Engineer: The target is a DUF1508 domain-containing protein from Amycolatopsis: MSTNTNHNAPAGTWEPEVPTEDGYAVWSFSTEYDGSENYYAEVEATKDGWFTWTVGEAFPGGRLLAENDAPTLEKAQQHAERRFAQEVNQ

The starting antibody Fv, numbered sequentially along each chain, is: VH: QVQLVQSGAEVKKPGSSVKVSCKSSGGDFADYVISWVRQAPGQGLDWMGGIKPINDATAYAQKFQGRVTISADIFSNTAYMELNSLTSEDTAVYFCARSLTKYSAHTLAVWGQGTTVTVSS VL: QSALTQPPAVSGTPGQRVTISCSGSDSNIGSNFVNWYQQFPGTAPKLLIYSNSRRPSVVPDRFSGSKSGTSASLAISGLQSEDEAEYYCAAFDNSLRALVFGGGTQLTVL

Predicted structure:
Amino acid sequence: MSTNTNHNAPAGTWEPEVPTEDGYAVWSFSTEYDGSENYYAEVEATKDGWFTWTVGEAFPGGRLLAENDAPTLEKAQQHAERRFAQEVNQ
Amino acid sequence: QVQLVQSGAEVKKPGSSVKVSCKSSGGDFADYVISWVRQAPGQGLDWMGGIKPINDATAYAQKFQGRVTISADIFSNTAYMELNSLTSEDTAVYFCARSLTKYSAHTLAVWGQGTTVTVSS
Amino acid sequence: QSALTQPPAVSGTPGQRVTISCSGSDSNIGSNFVNWYQQFPGTAPKLLIYSNSRRPSVVPDRFSGSKSGTSASLAISGLQSEDEAEYYCAAFDNSLRALVFGGGTQLTVL
């Protein structure tokens, strides 16, 4: 596992959320780092046993910035954190 | 299990304002985006804007900017949409909808029943 | 004048497979997930497909969605009379900073 993160990258925790209407688990990344409130990182389990990770702007007119699938929750979270840190530090 | 219940039908005169409410029950409200979408008779869906109640962050479609105000009250789990300077072209059904997930407003997962607003002289 | 273009009407007979197209641009479908909504007369829209191809558990598996480039498609296999409704595609548009819908497609089951 790579630990090459930006030194300004927010430290945080993944919190389980209320599942989607179809019952699939969702996690969101929670942090107190300044500027992080404008972005989100989420992971949603898919019915094929994979995980989709998403990073976007965390307000009603916000854009989707990145998404992709990963075979495990841990990998999805790592990808989302890396992309989230890039957005917060730009 | 989340439900959105909207206020009742309104009949308004041109030049007046209307304020529609959208009360959430059976699930979380404050962290989800509530969007407002209208549908004129026989027409399609038209996104007006949305709000994230916990921090009052809003966005408005350009076509409604300056005439619409979207607000929310986290203590009553209610969102509001107020449209000013009404004309007959504002006659429509107004829907509220809650986002699928807490952060992205792009997917409208739960919809209210709609509020008919009729503007006529 | 919709940012997303749909055929205004499609029809089929019970048991057929029909498709509804949705054409957009790089700023909407090309950059964002596509959702589909089903609306029966006099009712609110209902989420049918989200994130291009995902189906809520209450939606029958004969509904499917796909996306390629700046276009999306909703397919309905095993068409049933209860599928007669209006169908809308939707996506966020980065240039408009707004959610945009297609003009809607009325599906008639003959």

Analyst: None of these binders has been made or tested, so all structures and binding effects are predictions.

Engineer: With H: and L: marking the binder's heavy and light chains, and target residues unprefixed, what is your verdict on L:N32R? The asparagine only grazes L64.

Analyst: Strongly unfavourable; predicted binding falls sharply. The variant has no reliable pose, so its contacts cannot explain why.

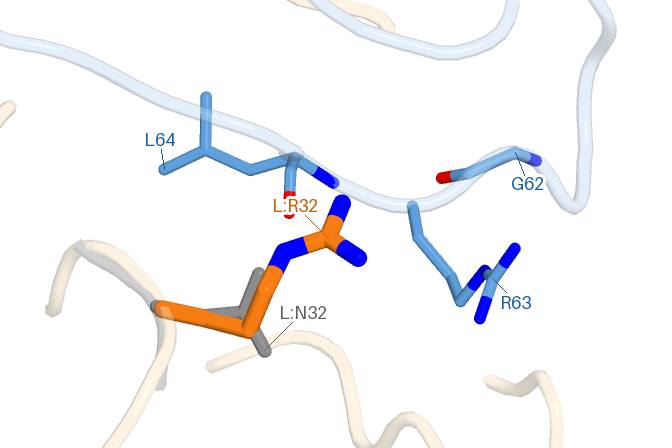
L:N32R is overlaid on the starting pose near G62, R63 and L64, with the old side chain gray, the new one orange and target residues blue. The close-ups each come from a single predicted structure, whose polar contacts are dashed; the text goes by what most predictions agree on, which may be fewer bonds.

Engineer: L:N94 rests against R63. Is L:N94S better, worse or a tie?

Analyst: Far worse in the predictions, so the starting design stays. Serine makes no lasting contact, and H:L100 loses T20. The shorter side chain probably cannot reach R63.

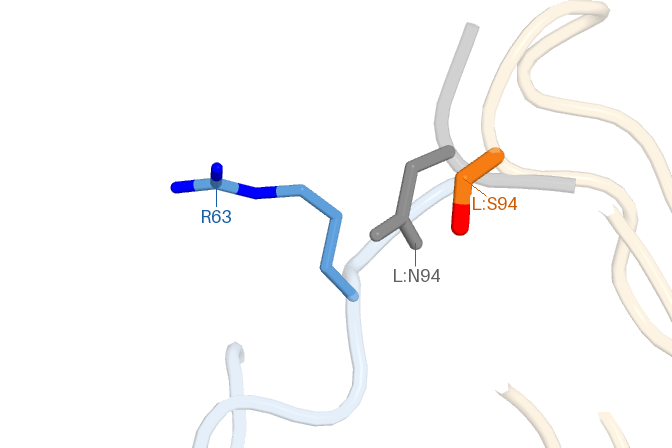
L:N94S is shown beside R63.

Engineer: H:S104 has no stable contact with the target. Should I worry that H:S104R might wreck binding?

Analyst: No, it is predicted to enhance it, and this becomes the best design so far. The arginine packs against Y40 and T54 and forms salt bridges with E42 and E44. Its length and positive charge likely let CDR-H3 reach an acidic patch on the target's strands.

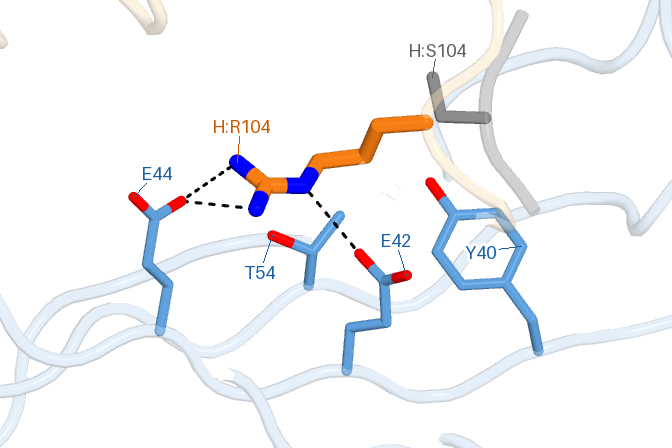
H:S104R is shown with Y40, E42, E44 and T54.

Engineer: In that design, framework residue L:Y50 touches and hydrogen-bonds to E44, while L:R54 lies against T46. What do L:Y50R and L:R54H together do to affinity?

Analyst: They raise predicted affinity, and both are carried forward. L:R50 forms salt bridges with D22 and E44, and L:H54 contacts Y24 as well as T46. More positive charge at the acidic patch plausibly helps, but neither substitution can be credited alone.

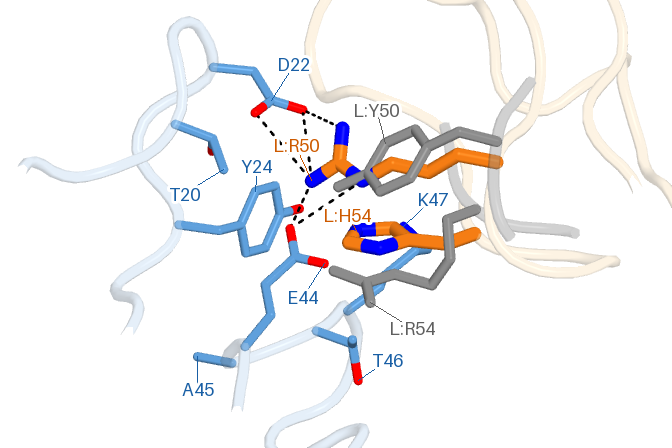
L:Y50R and L:R54H are shown with D22, Y24, E44 and T46.

Engineer: L:N32 again just brushes L64. On this background, is L:N32R an improvement over the best design so far?

Analyst: No, it is predicted to be on par, and is not kept. The arginine packs against L64 and hydrogen-bonds to its backbone, without a net benefit. Given its large cost in the starting design, its effect seems to depend on the surrounding interface.

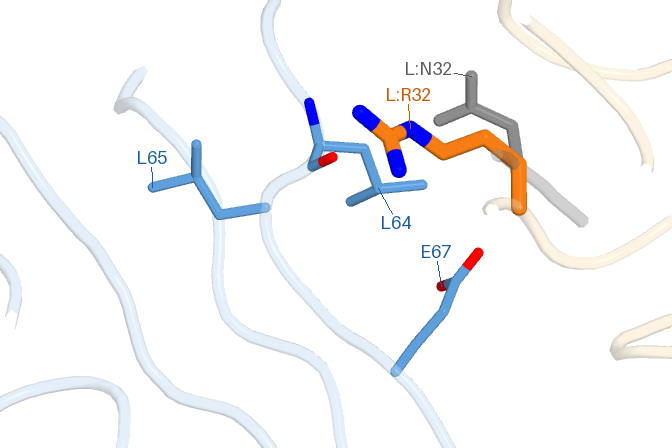
L:N32R is shown with L64, L65 and E67.

Engineer: H:Y103 contacts S28, Y40, E42 and A58, with a backbone hydrogen bond to E42, and L:F33 leans on E67. How do you judge H:Y103R with L:F33I?

Analyst: Very unfavourable; computed binding drops steeply. H:R103 pairs with E17 but retains only Y40 of its old partners, while L:I33 touches L64 and E67. Losing the tyrosine's broad packing may be costly, though either substitution could be responsible.

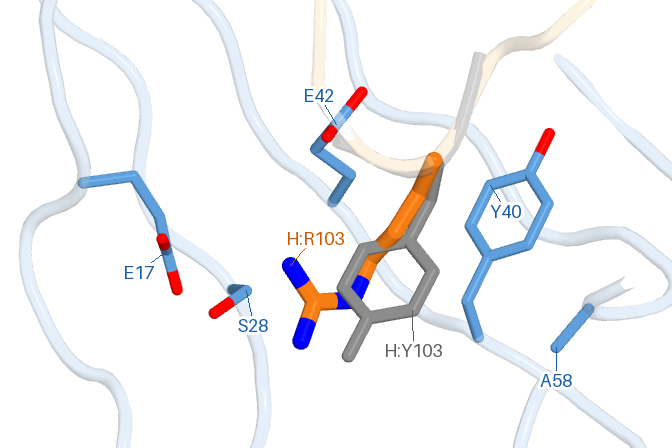
H:Y103R is shown with E17, S28, Y40, E42 and A58.

Engineer: H:V33 and H:A59 both sit against P60. Would you tag H:V33R plus H:A59V as better, worse or tied?

Analyst: Much worse, as modelled. The pose shifts, H:R33 hardly reaches P60, and H:V59 has no consistent contact. Extra bulk may fit poorly against this target loop, but the two effects cannot be separated.

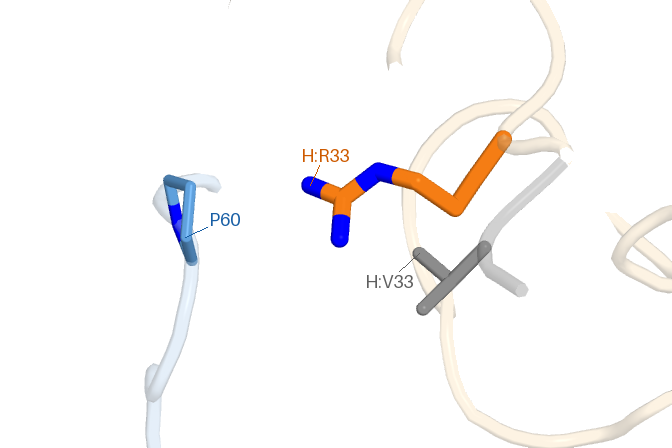
H:V33R is shown beside P60.

Engineer: H:I51 makes only marginal contact with P60. Is H:I51V a danger to binding?

Analyst: No, it seems to leave predicted binding alone, and isoleucine stays. Valine skims F59, and nearby binder residues trade P60 for F59. The position is probably too peripheral for one carbon to matter.

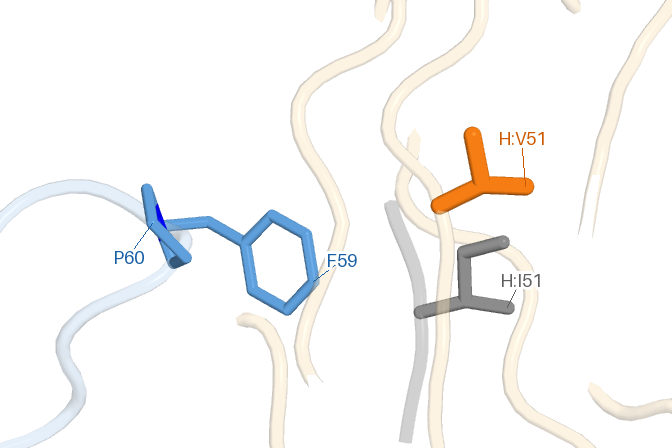
H:I51V is shown with F59 and P60.

Engineer: H:A109 scarcely meets E21. How does H:A109H affect affinity?

Analyst: Expected affinity holds steady, so it is not adopted. Histidine also only grazes E21, apparently adding nothing useful.

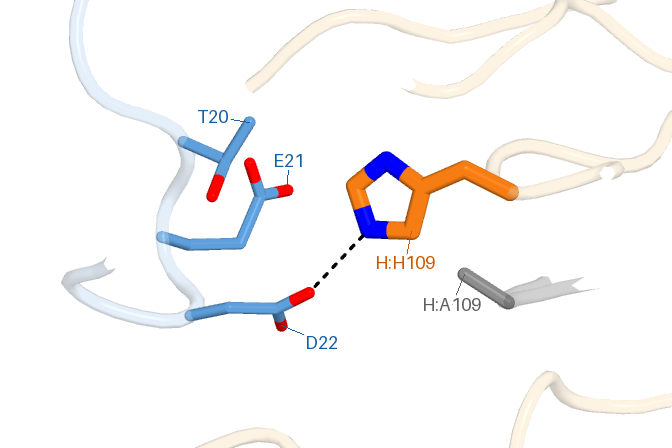
H:A109H is shown with T20, E21 and D22.

Engineer: H:I51 brushes P60, and H:L100 packs against T20. Does H:I51F with H:L100T improve on the best design so far?

Analyst: No, it is a predicted step backward. H:F51 still only brushes P60. H:T100 exchanges T20 packing for a hydrogen bond to E21, and H:Y103 loses its hold on E42. Those losses may outweigh the gains, though neither substitution is isolated.

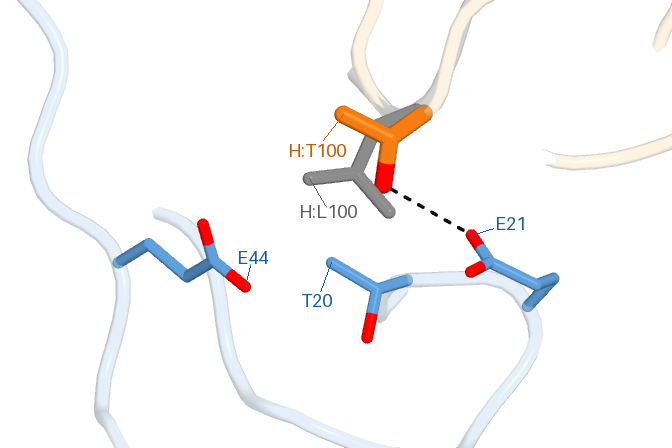
H:L100T is shown with T20, E21 and E44.

Engineer: L:F33 rests on E67. What is the verdict on L:F33K?

Analyst: Strongly unfavourable; modelled binding goes far down. Yet lysine forms salt bridges with E44 and E67, hydrogen-bonds to T54 and touches L64. Meanwhile H:R104 loses T54, and H:Y103 loses its backbone bond to E42. Perhaps the aromatic ring matters, or lysine crowds a patch already served by arginines; the new contacts alone do not explain the drop.

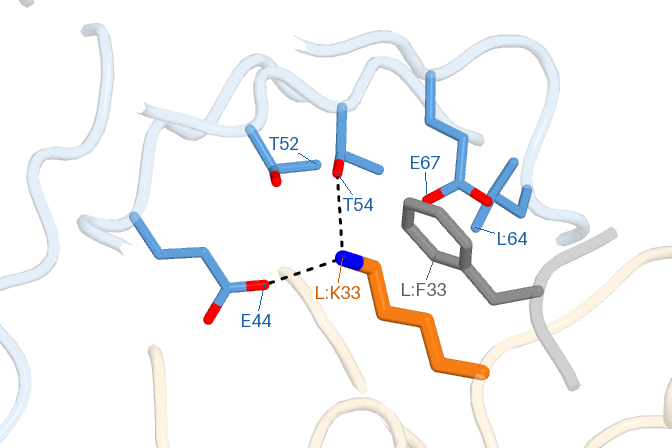
L:F33K is shown with E44, T54, L64 and E67.

Engineer: H:R98 has no persistent target contact, while L:F92 lies along G61, G62 and R63. Better, worse or a tie for H:R98K with L:F92L?

Analyst: A predicted tie, and neither is kept. H:K98 likewise lacks a lasting contact, and L:L92 retains only G62. Several heavy-chain residues move from P60 to F59. In this pairing, a smaller hydrophobic side chain appears sufficient beside the glycines.

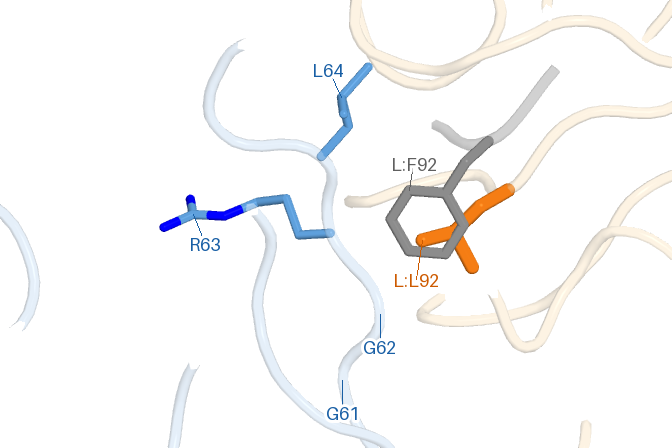
L:F92L is shown with G61, G62 and R63.

Engineer: H:T58 skims P60, and H:Y103 spans S28, Y40, E42 and A58. Should I worry about combining H:T58S and H:Y103L?

Analyst: Yes, binding is predicted to worsen greatly. H:S58 still skims P60. H:L103 keeps Y40 and E42 but loses S28, A58 and the backbone hydrogen bond. Both designs that replace this tyrosine fare badly, suggesting its broad ring matters, although each carries another substitution.

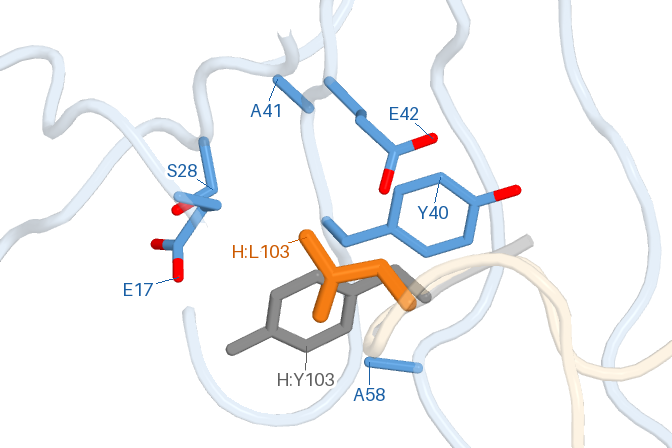
H:Y103L is shown with S28, Y40, E42 and A58.

Engineer: Returning to L:F33 and its contact with E67, what does L:F33Y do to affinity?

Analyst: Nothing meaningful in the predictions, so phenylalanine stays. Tyrosine packs against L64 and E67 and hydrogen-bonds to T54. Set beside the lysine result, this suggests that keeping the ring counts for more than adding polar contacts.

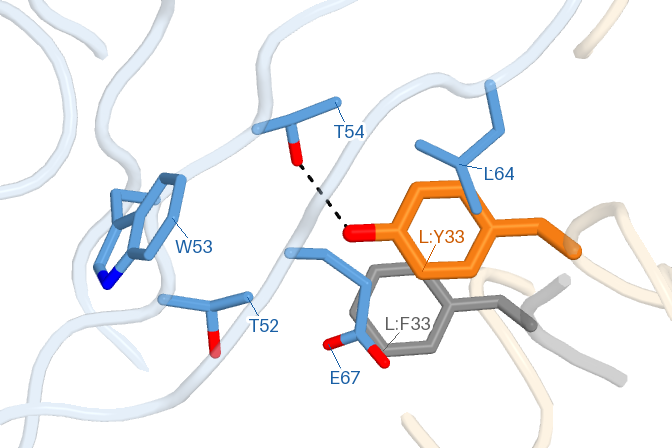
L:F33Y is shown with T54, L64 and E67.

Engineer: H:H106 lightly touches G61 and G62. Is H:H106Y an improvement over the best design so far?

Analyst: Yes, a predicted improvement, and it is kept. Tyrosine packs against F59 and G62 and hydrogen-bonds to the P60 backbone. The larger ring probably fills space along this loop. H:V33, H:K52 and H:A57 now contact F59, but that also happens in tied designs, so it is unlikely to explain the gain alone.

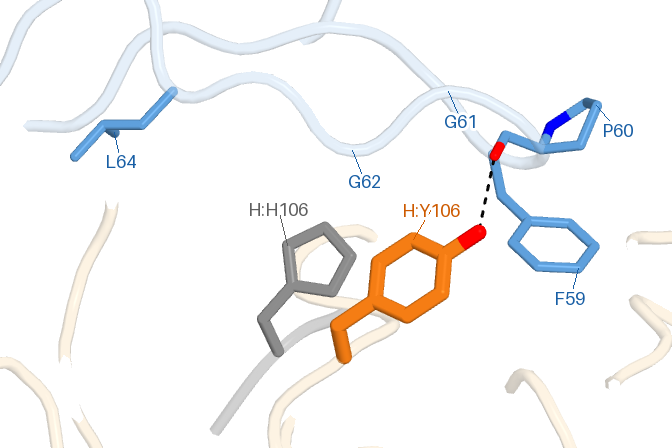
H:H106Y is shown with F59, P60, G61 and G62.

Engineer: Which design is best overall?

Analyst: The one carrying H:S104R, H:H106Y, L:Y50R and L:R54H. It has a confidently modelled interface and is predicted to bind far better than the start: VH: QVQLVQSGAEVKKPGSSVKVSCKSSGGDFADYVISWVRQAPGQGLDWMGGIKPINDATAYAQKFQGRVTISADIFSNTAYMELNSLTSEDTAVYFCARSLTKYRAYTLAVWGQGTTVTVSS VL: QSALTQPPAVSGTPGQRVTISCSGSDSNIGSNFVNWYQQFPGTAPKLLIRSNSHRPSVVPDRFSGSKSGTSASLAISGLQSEDEAEYYCAAFDNSLRALVFGGGTQLTVL

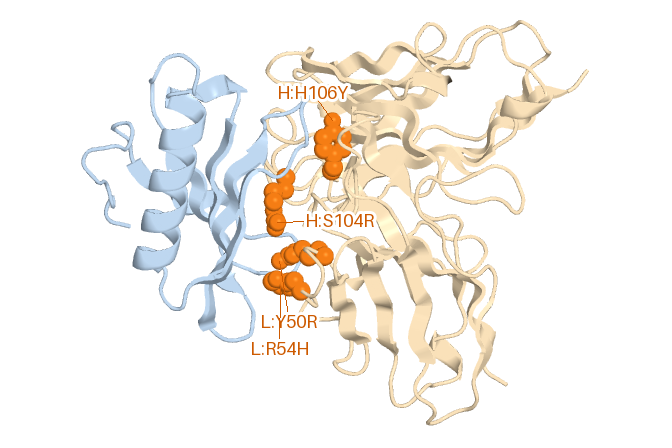
The whole final complex shows the target in pale blue and the binder in pale orange, with side chains that differ from the start as orange spheres.

Engineer: What does this target want from a binder?

Analyst: The predictions favor long, positive side chains aimed at its acidic patch: H:R104 at E42 and E44, and L:R50 at D22 and E44, the latter assessed only alongside L:H54. They also favor aromatic rings, with H:Y106 on the loop from F59 to G62, H:Y103 over S28 and Y40, and phenylalanine or tyrosine at L:33 against L64 and E67.

They support keeping L:N94 against R63 and, less certainly, H:L100 against T20 and compact residues at H:33 and H:59. They argue against shortening L:N94 to serine, putting lysine at L:33, or giving up the ring at H:103. Extra salt bridges do not guarantee better predicted binding, especially where existing packing is lost.